Q: What is the starting design, and how does it sit on its target, bacterial aspartate 1-decarboxylase?

The target is: MLHQMMKAKLHRATISAADLNYEGSLTIDTDLLKASGIRPYERIYVYNVNNGERFETYAIEGEAGSGAIQLNGAAARKGMIGDFLIIVTYALCSDDEVDEHRPNVVLLNPDNTIKEIVK

The starting nanobody is: QWQLVESGGGLVQAGGSLRLSCTASGFTFPPDLMGWYRQTAGNEREWVAFITLGGNTYYADSVKGRFTISRDNAKNTVYLQMNSLKPEDTAVYYCAALNPERGPRPWYWGQGTPVTVSS

Co-folded model of the target and the binder:
């Protein structure tokens, strides 16, 4: 049996930019991708805390250490600069994997620096 | 296989300094993120500091300005310079390495090095 388990979460990522004229995606600082284990082009599920929007897209790399969280394309209609996002990914885990599975939860400061990684 | 070995723990007076080291071995590629957690009796491990392969550093609020993380990629070693130590810094300090491409348990841990800060 396969279980869909939370793999990673970036908690309260602050939208830093929006670009309607780019291909639909979410640009995420590469340090945050590495810390959370979210890979480039991975499907991500996004919840906007400020306006209640929910959508899915894929991650692309932003400059490491920049704090970039940029809504691109149609996603740019889903929030404004300064809004807080919860960004989540999931993995399919077998019965043999579920008991050892541990999600990576990364809490962010308002400037998108890492505040805490929860174990 | 993957192994992290800590050293540099010990007994120190409040206001003093210690330098912890963590040497990584058995990796085919350098870990994307290395750092330190600490644990007091009866509590969960608390994040202290991380350094990325690119050299960006991140610190918990409780240690900012007092602790400095660095790495020597040629030696596969990460250091934690702990200055202005307080009794509340007393804990077992664990080296941690994150490689998100490594199965359902992406974290590797050292055995821990105890640090005691006396008043």
């Amino acid at each position: 049996m396969l279980h869909q388990m939370m793999k990673a979460k970036l908690h309260r990522a602050t939208i830093s930019a929006a670009d309607l004229n780019y291909e639909g995606s979410l640009t995420i600082d590469t340090d945050l991708l590495k810390a959370s284990g979210i890979r480039p082009y991975e499907r991500i599920y996004v919840y906007n805390v400020n306006n209640g929007e929910r959508f899915e897209t894929y991650a692309i790399e932003g400059e490491a250490g920049s704090g970039a969280i940029q809504l691109n394309g149609a996603a740019a209609r889903k929030g404004m600069i300064g809004d807080f996002l919860i960004i989540v990914t999931y993995a399919l885990c077998s019965d043999d994997e579920v008991d050892e599975h541990r999600p990576n939860v990364v809490l962010l400061n308002p400037d998108n620096t890492i505040k805490e990684i929860v174990k | 296989q993957w192994q992290l070995v800590e050293s540099g723990g010990g007994l120190v007076q409040a206001g003093g300094s210690l330098r912890l080291s963590c040497t990584a071995s058995g990796f085919t590629f350098p870990p994307d993120l290395m750092g330190w957690y600490r644990q007091t009796a009866g509590n969960e491990r608390e994040w202290v500091a991380f350094i990325t392969l690119g050299g960006n550093t991140y610190y918990a609020d409780s240690v900012k300005g007092r602790f400095t993380i660095s790495r020597d990629n040629a030696k596969n070693t990460v250091y934690l310079q702990m200055n202005s130590l307080k009794p509340e810094d007393t804990a077992v300090y664990y080296c941690a390495a994150l490689n998100p491409e490594r199965g359902p348990r992406p974290w590797y841990w050292g055995q821990g090095t105890p640090v005691t800060v006396s008043s």

A: It has no reliably predicted position on the target. All structures and binding effects here are computed, with no experimental measurement behind them. Residues are numbered sequentially along each chain, not by an antibody scheme. Each mutant is made from and compared with the template, the best design so far.

Q: What does P100A do in the binder's CDR3?

A: P100 has no dependable contacts, and the substitution is predicted to be harmless, with no real change. The pose stays uncertain, and the starting design remains the template.

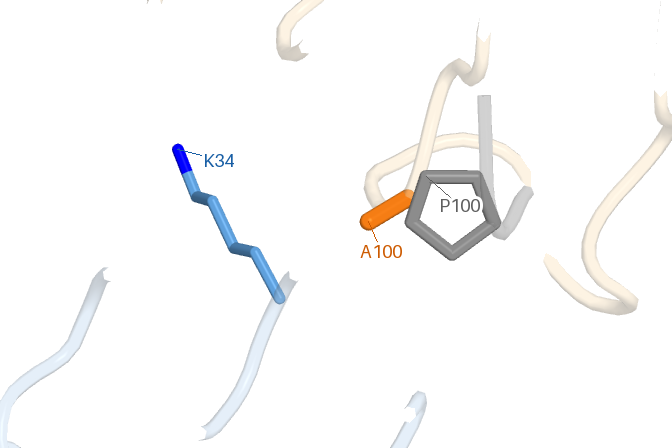
P100A near target K34, with the old side chain gray, the new one orange and target residues blue. Throughout, dashed lines are the polar contacts of just the one model drawn; a bond that most other predictions lack is treated as absent in the text.

Q: And T52R, in CDR2?

A: T52 has no assignable partner either. Arginine is predicted to be harmful, and without a settled pose, contacts cannot explain why.

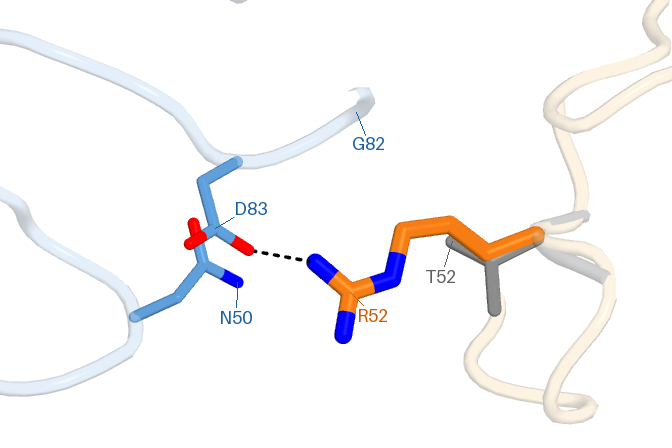
T52R with target N50, G82 and D83, the old binder overlaid on the new pose.

Q: How about L33T, in CDR1?

A: What L33 touches is unclear. This mutant is predicted to be harmful, and it too lacks a reliable pose. Losing hydrophobic surface may be the cost.

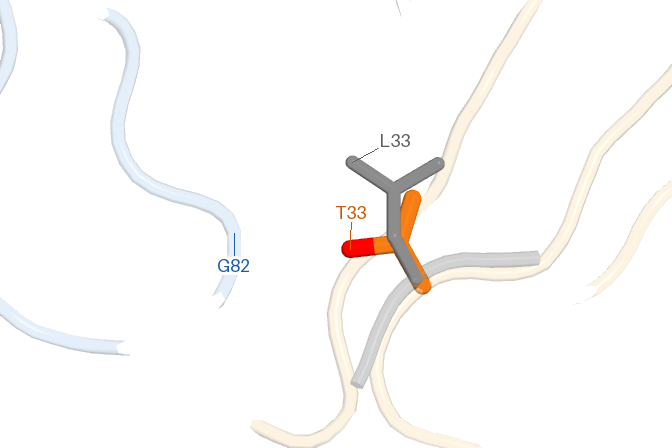
L33T with target G82, the old binder overlaid on the new pose.

Q: What happens with P106T, in CDR3?

A: P106 has no established contacts, and replacing it is predicted to be harmful. Placement remains uncertain, though proline's rigid ring may help shape the loop.

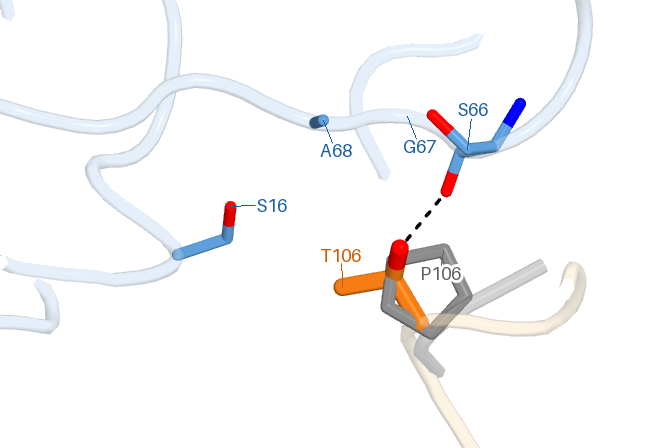
P106T with target S16, S66, G67 and A68, the old binder overlaid on the new pose.

Q: Suppose P100A comes together with W107F, also in CDR3?

A: Neither old residue has a defined partner. The pair is predicted to be helpful and becomes the template. A confident pose appears, with binder A100 against target K34 and binder F107 grazing target K119. Since P100A alone changes little, the smaller ring at 107 probably matters, either by itself or together with the alanine.

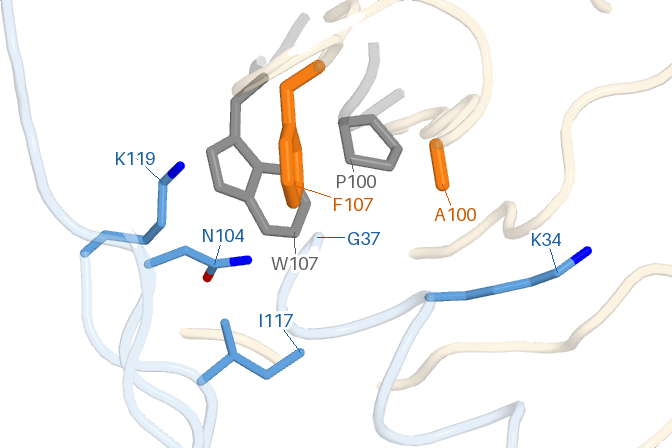
W107F and P100A with target K34, I117 and K119.

Q: What about G103F, in the same loop?

A: G103 lightly brushes target R39. Phenylalanine is predicted to be very harmful, and the pose becomes unreliable. The loop may need glycine's small size or backbone freedom.

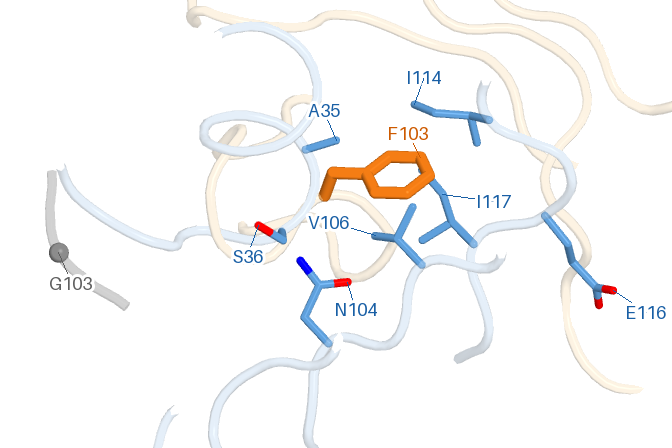
G103F overlaid on the template's pose, near target A35, S36, N104 and I117.

Q: And G103W?

A: Replacing that same glycine beside target R39 is again predicted to be very harmful. No dependable pose remains, which suggests that bulky rings do not fit here.

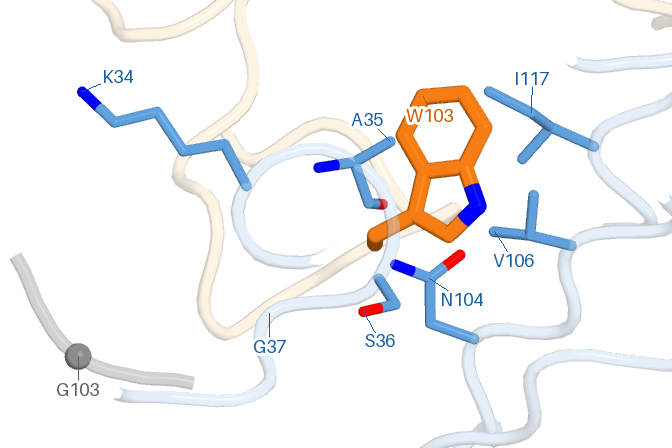
G103W overlaid on the template's pose, near target A35, S36, N104 and I117.

Q: Back in CDR1, how does L33M fare?

A: L33 rests against target K34 and A35, on a helix. Methionine is predicted to be very helpful and is carried forward. M33 lies against target D31 and A35. Its flexible, unbranched chain may follow the helix surface better than leucine, while keeping the hydrophobic reach that threonine lacks.

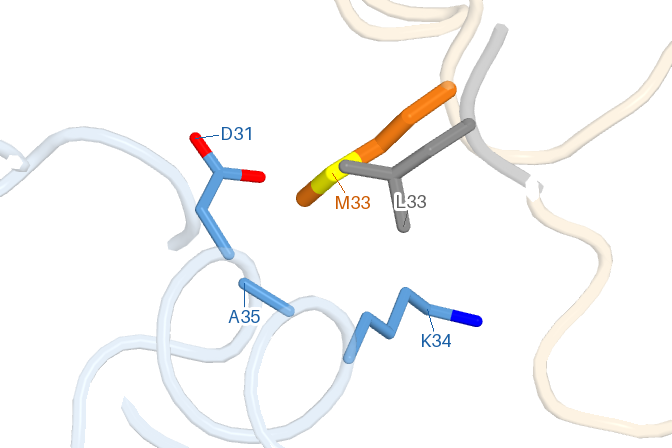
L33M with target D31, K34 and A35.

Q: What does R105H do in CDR3?

A: R105 makes no lasting contact with the target. The substitution is predicted to be helpful, so it joins the template. H105 hydrogen-bonds to target N104, perhaps because the shorter, less mobile side chain presents its polar group more steadily.

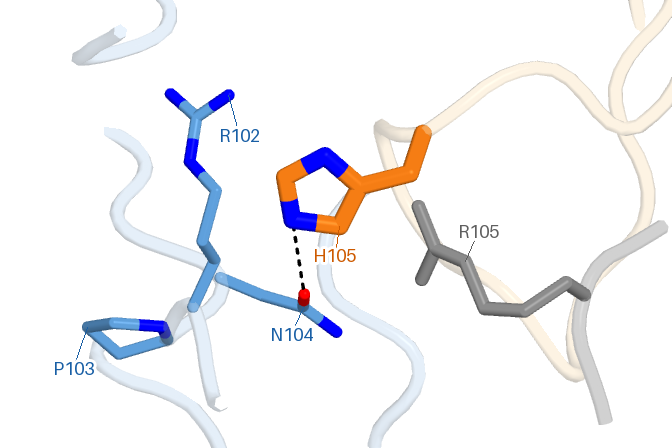
R105H with target R102, P103 and N104, the old binder overlaid on the new pose.

Q: How about F50R with T52I, in CDR2?

A: F50 sits against target I117, while T52 just reaches target D31. Together the substitutions are predicted to be very harmful, and the pose loses definition. Putting a charge against hydrophobic I117 is a plausible cause, but the two effects cannot be separated.

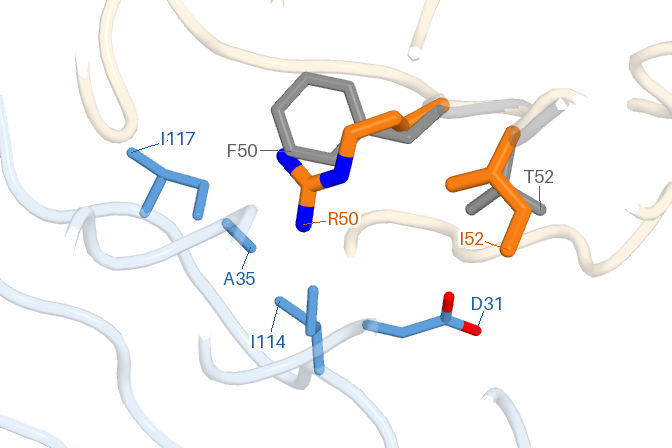
F50R and T52I overlaid on the template's pose, near target D31, A35, I114 and I117.

Q: And N56R, in that loop?

A: N56 hydrogen-bonds to target D31. Arginine is predicted to be very harmful, leaving no trustworthy pose. Although its charge complements aspartate, it is probably too long for the spacing that suits asparagine.

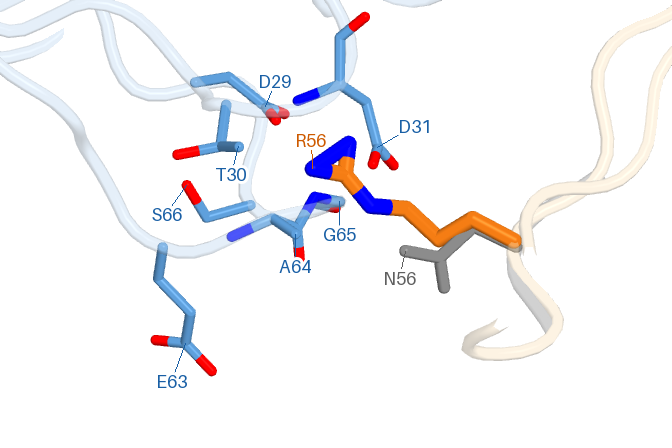
N56R overlaid on the template's pose, near target D29, D31, A64 and G65.

Q: What happens with F50S?

A: This removes the ring lying on target I117 and is predicted to be very harmful. The binder no longer settles into a clear position. This single substitution points to F50 itself, whose hydrophobic contact a small, polar serine presumably cannot replace.

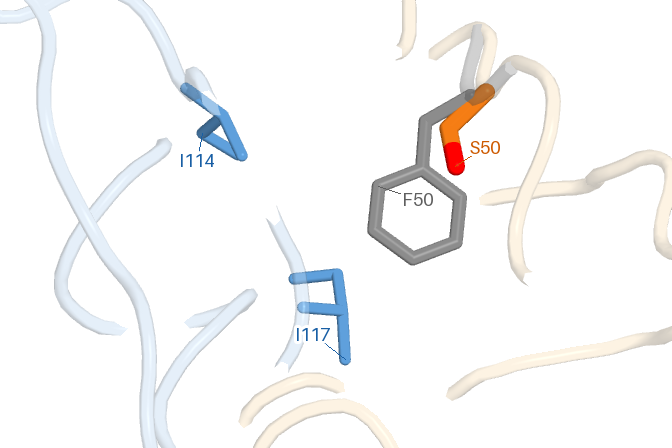
F50S overlaid on the template's pose, near target I114 and I117.

Q: What about N56Q in CDR2 with P104Q in CDR3?

A: N56 bonds to target D31, and P104 nestles against target S36, N104 and I117. The combination is predicted to be very harmful. Binder Q56 touches target G65 and loses the D31 bond. Binder Q104 keeps contact with target N104 and I117 and adds backbone-mediated hydrogen bonds with target A35, N104, V105 and V118. Binder H105 also gains bonds to the backbone of target R102 and P103. Losing the D31 bond or proline's stiffness may outweigh all these additions, though neither cause is isolated.

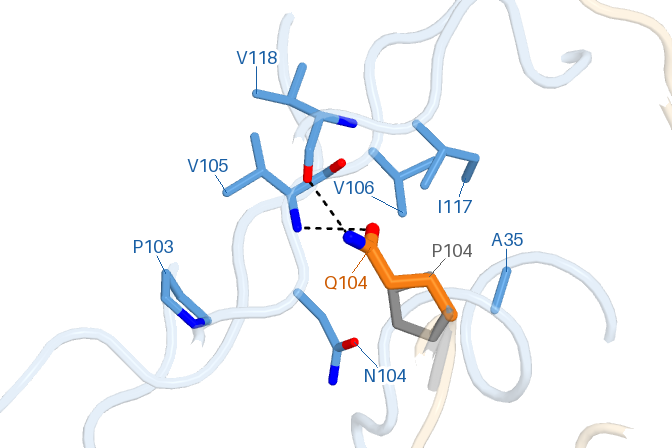
P104Q with target A35, N104, V105, I117 and V118.

Q: And P104G with H105R?

A: P104 has those same three partners, and H105 bonds to target N104. This mutant is predicted to be harmless, about level with the template, which stays. G104 has no persistent contact, but R105 now lies along target A35, S36, G37 and N104, bonding to N104 and the A35 backbone. Binder E101 gains a backbone hydrogen bond to target R39. These gains may offset the lost proline contacts and the arginine's closeness to the like charge of target K119.

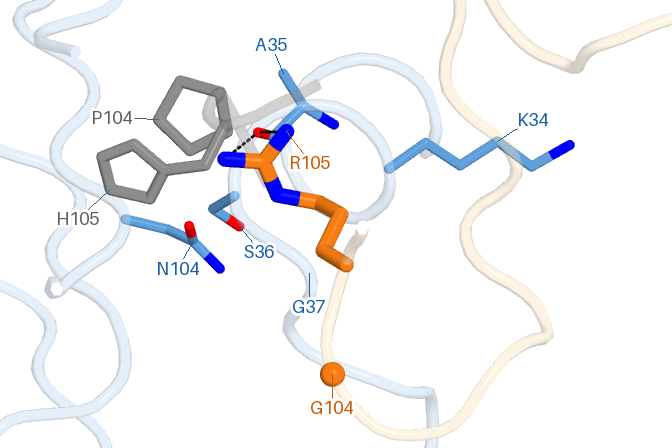
H105R and P104G with target A35, S36, G37 and N104, the old binder overlaid on the new pose.

Q: What does N99L do in CDR3?

A: N99 only skims target K34. Leucine is predicted to be helpful and is kept. It makes no stable target contact itself, but binder E101 gains a backbone hydrogen bond to target R39, and binder F107 and W109 settle against target I117 and K119, respectively. The benefit therefore seems indirect, perhaps through loop shape.

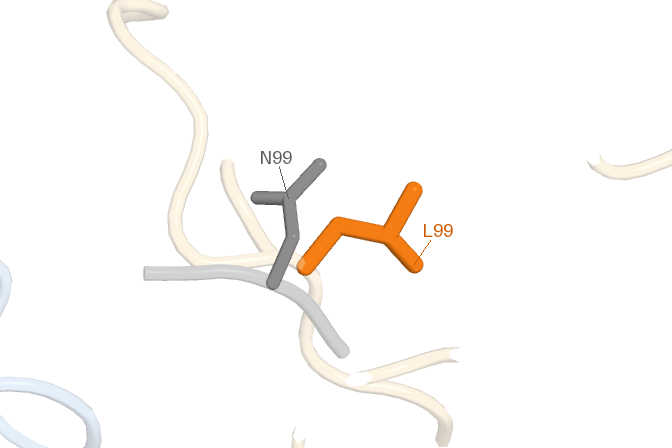
N99L, with no target residue close enough to be drawn.

Q: How about M33Y in CDR1 with A100W in CDR3?

A: M33 contacts target D31 and A35, and A100 contacts target K34. The pair is predicted to be very harmful, with no reliable pose. Large rings probably crowd the helix, although either substitution could be responsible.

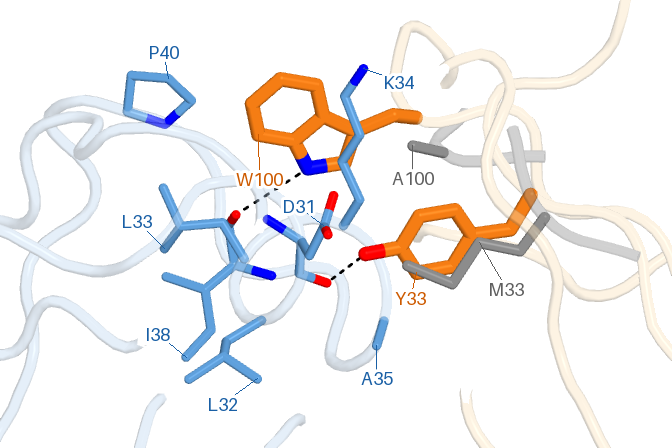
A100W and M33Y with target D31, K34 and A35.

Q: Which design is best overall?

A: The one carrying L33M, N99L, P100A, R105H and W107F. It is predicted to be far better than the start, with a confidently modelled interface.

Its sequence is: QWQLVESGGGLVQAGGSLRLSCTASGFTFPPDMMGWYRQTAGNEREWVAFITLGGNTYYADSVKGRFTISRDNAKNTVYLQMNSLKPEDTAVYYCAALLAERGPHPFYWGQGTPVTVSS

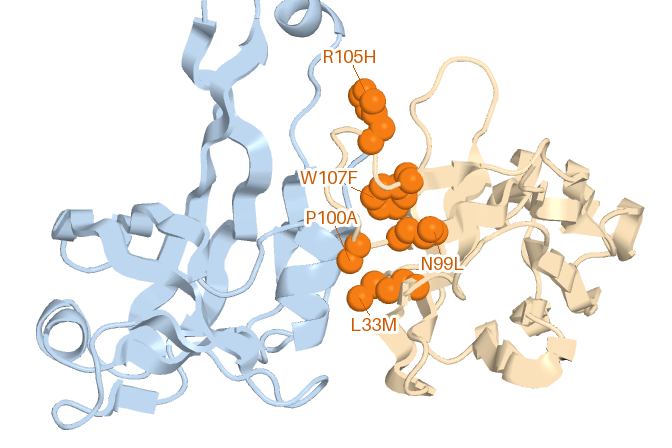
The whole final complex, with the target pale blue, the binder pale orange and side chains that differ from the start as orange spheres.

Q: What does this target want from a binder?

A: The predictions favor covering two patches. On the target helix bearing D31, K34 and A35, they favor nonaromatic, hydrophobic side chains, as in binder M33, L98 and the small A100. Polar partners surround these: binder N56 and Y58 hydrogen-bond to target D31, and binder D32 forms a salt bridge with target K34. Nearby, binder E101 and R102 engage target R39.

Along target I114 to K119, they favor aromatic side chains: binder F50 and F107, plus framework Y37, W47 and W109. Binder D61 adds a salt bridge to target K115.

Within CDR3, they favor keeping G103 and probably P106, with leucine at 99 and histidine at 105, although none of these is a steady contact in the final model. They disfavor large rings at 103 or at 33 and 100 together, polar replacements for F50, and longer side chains at 56. Extra hydrogen bonds alone do not ensure better predicted binding.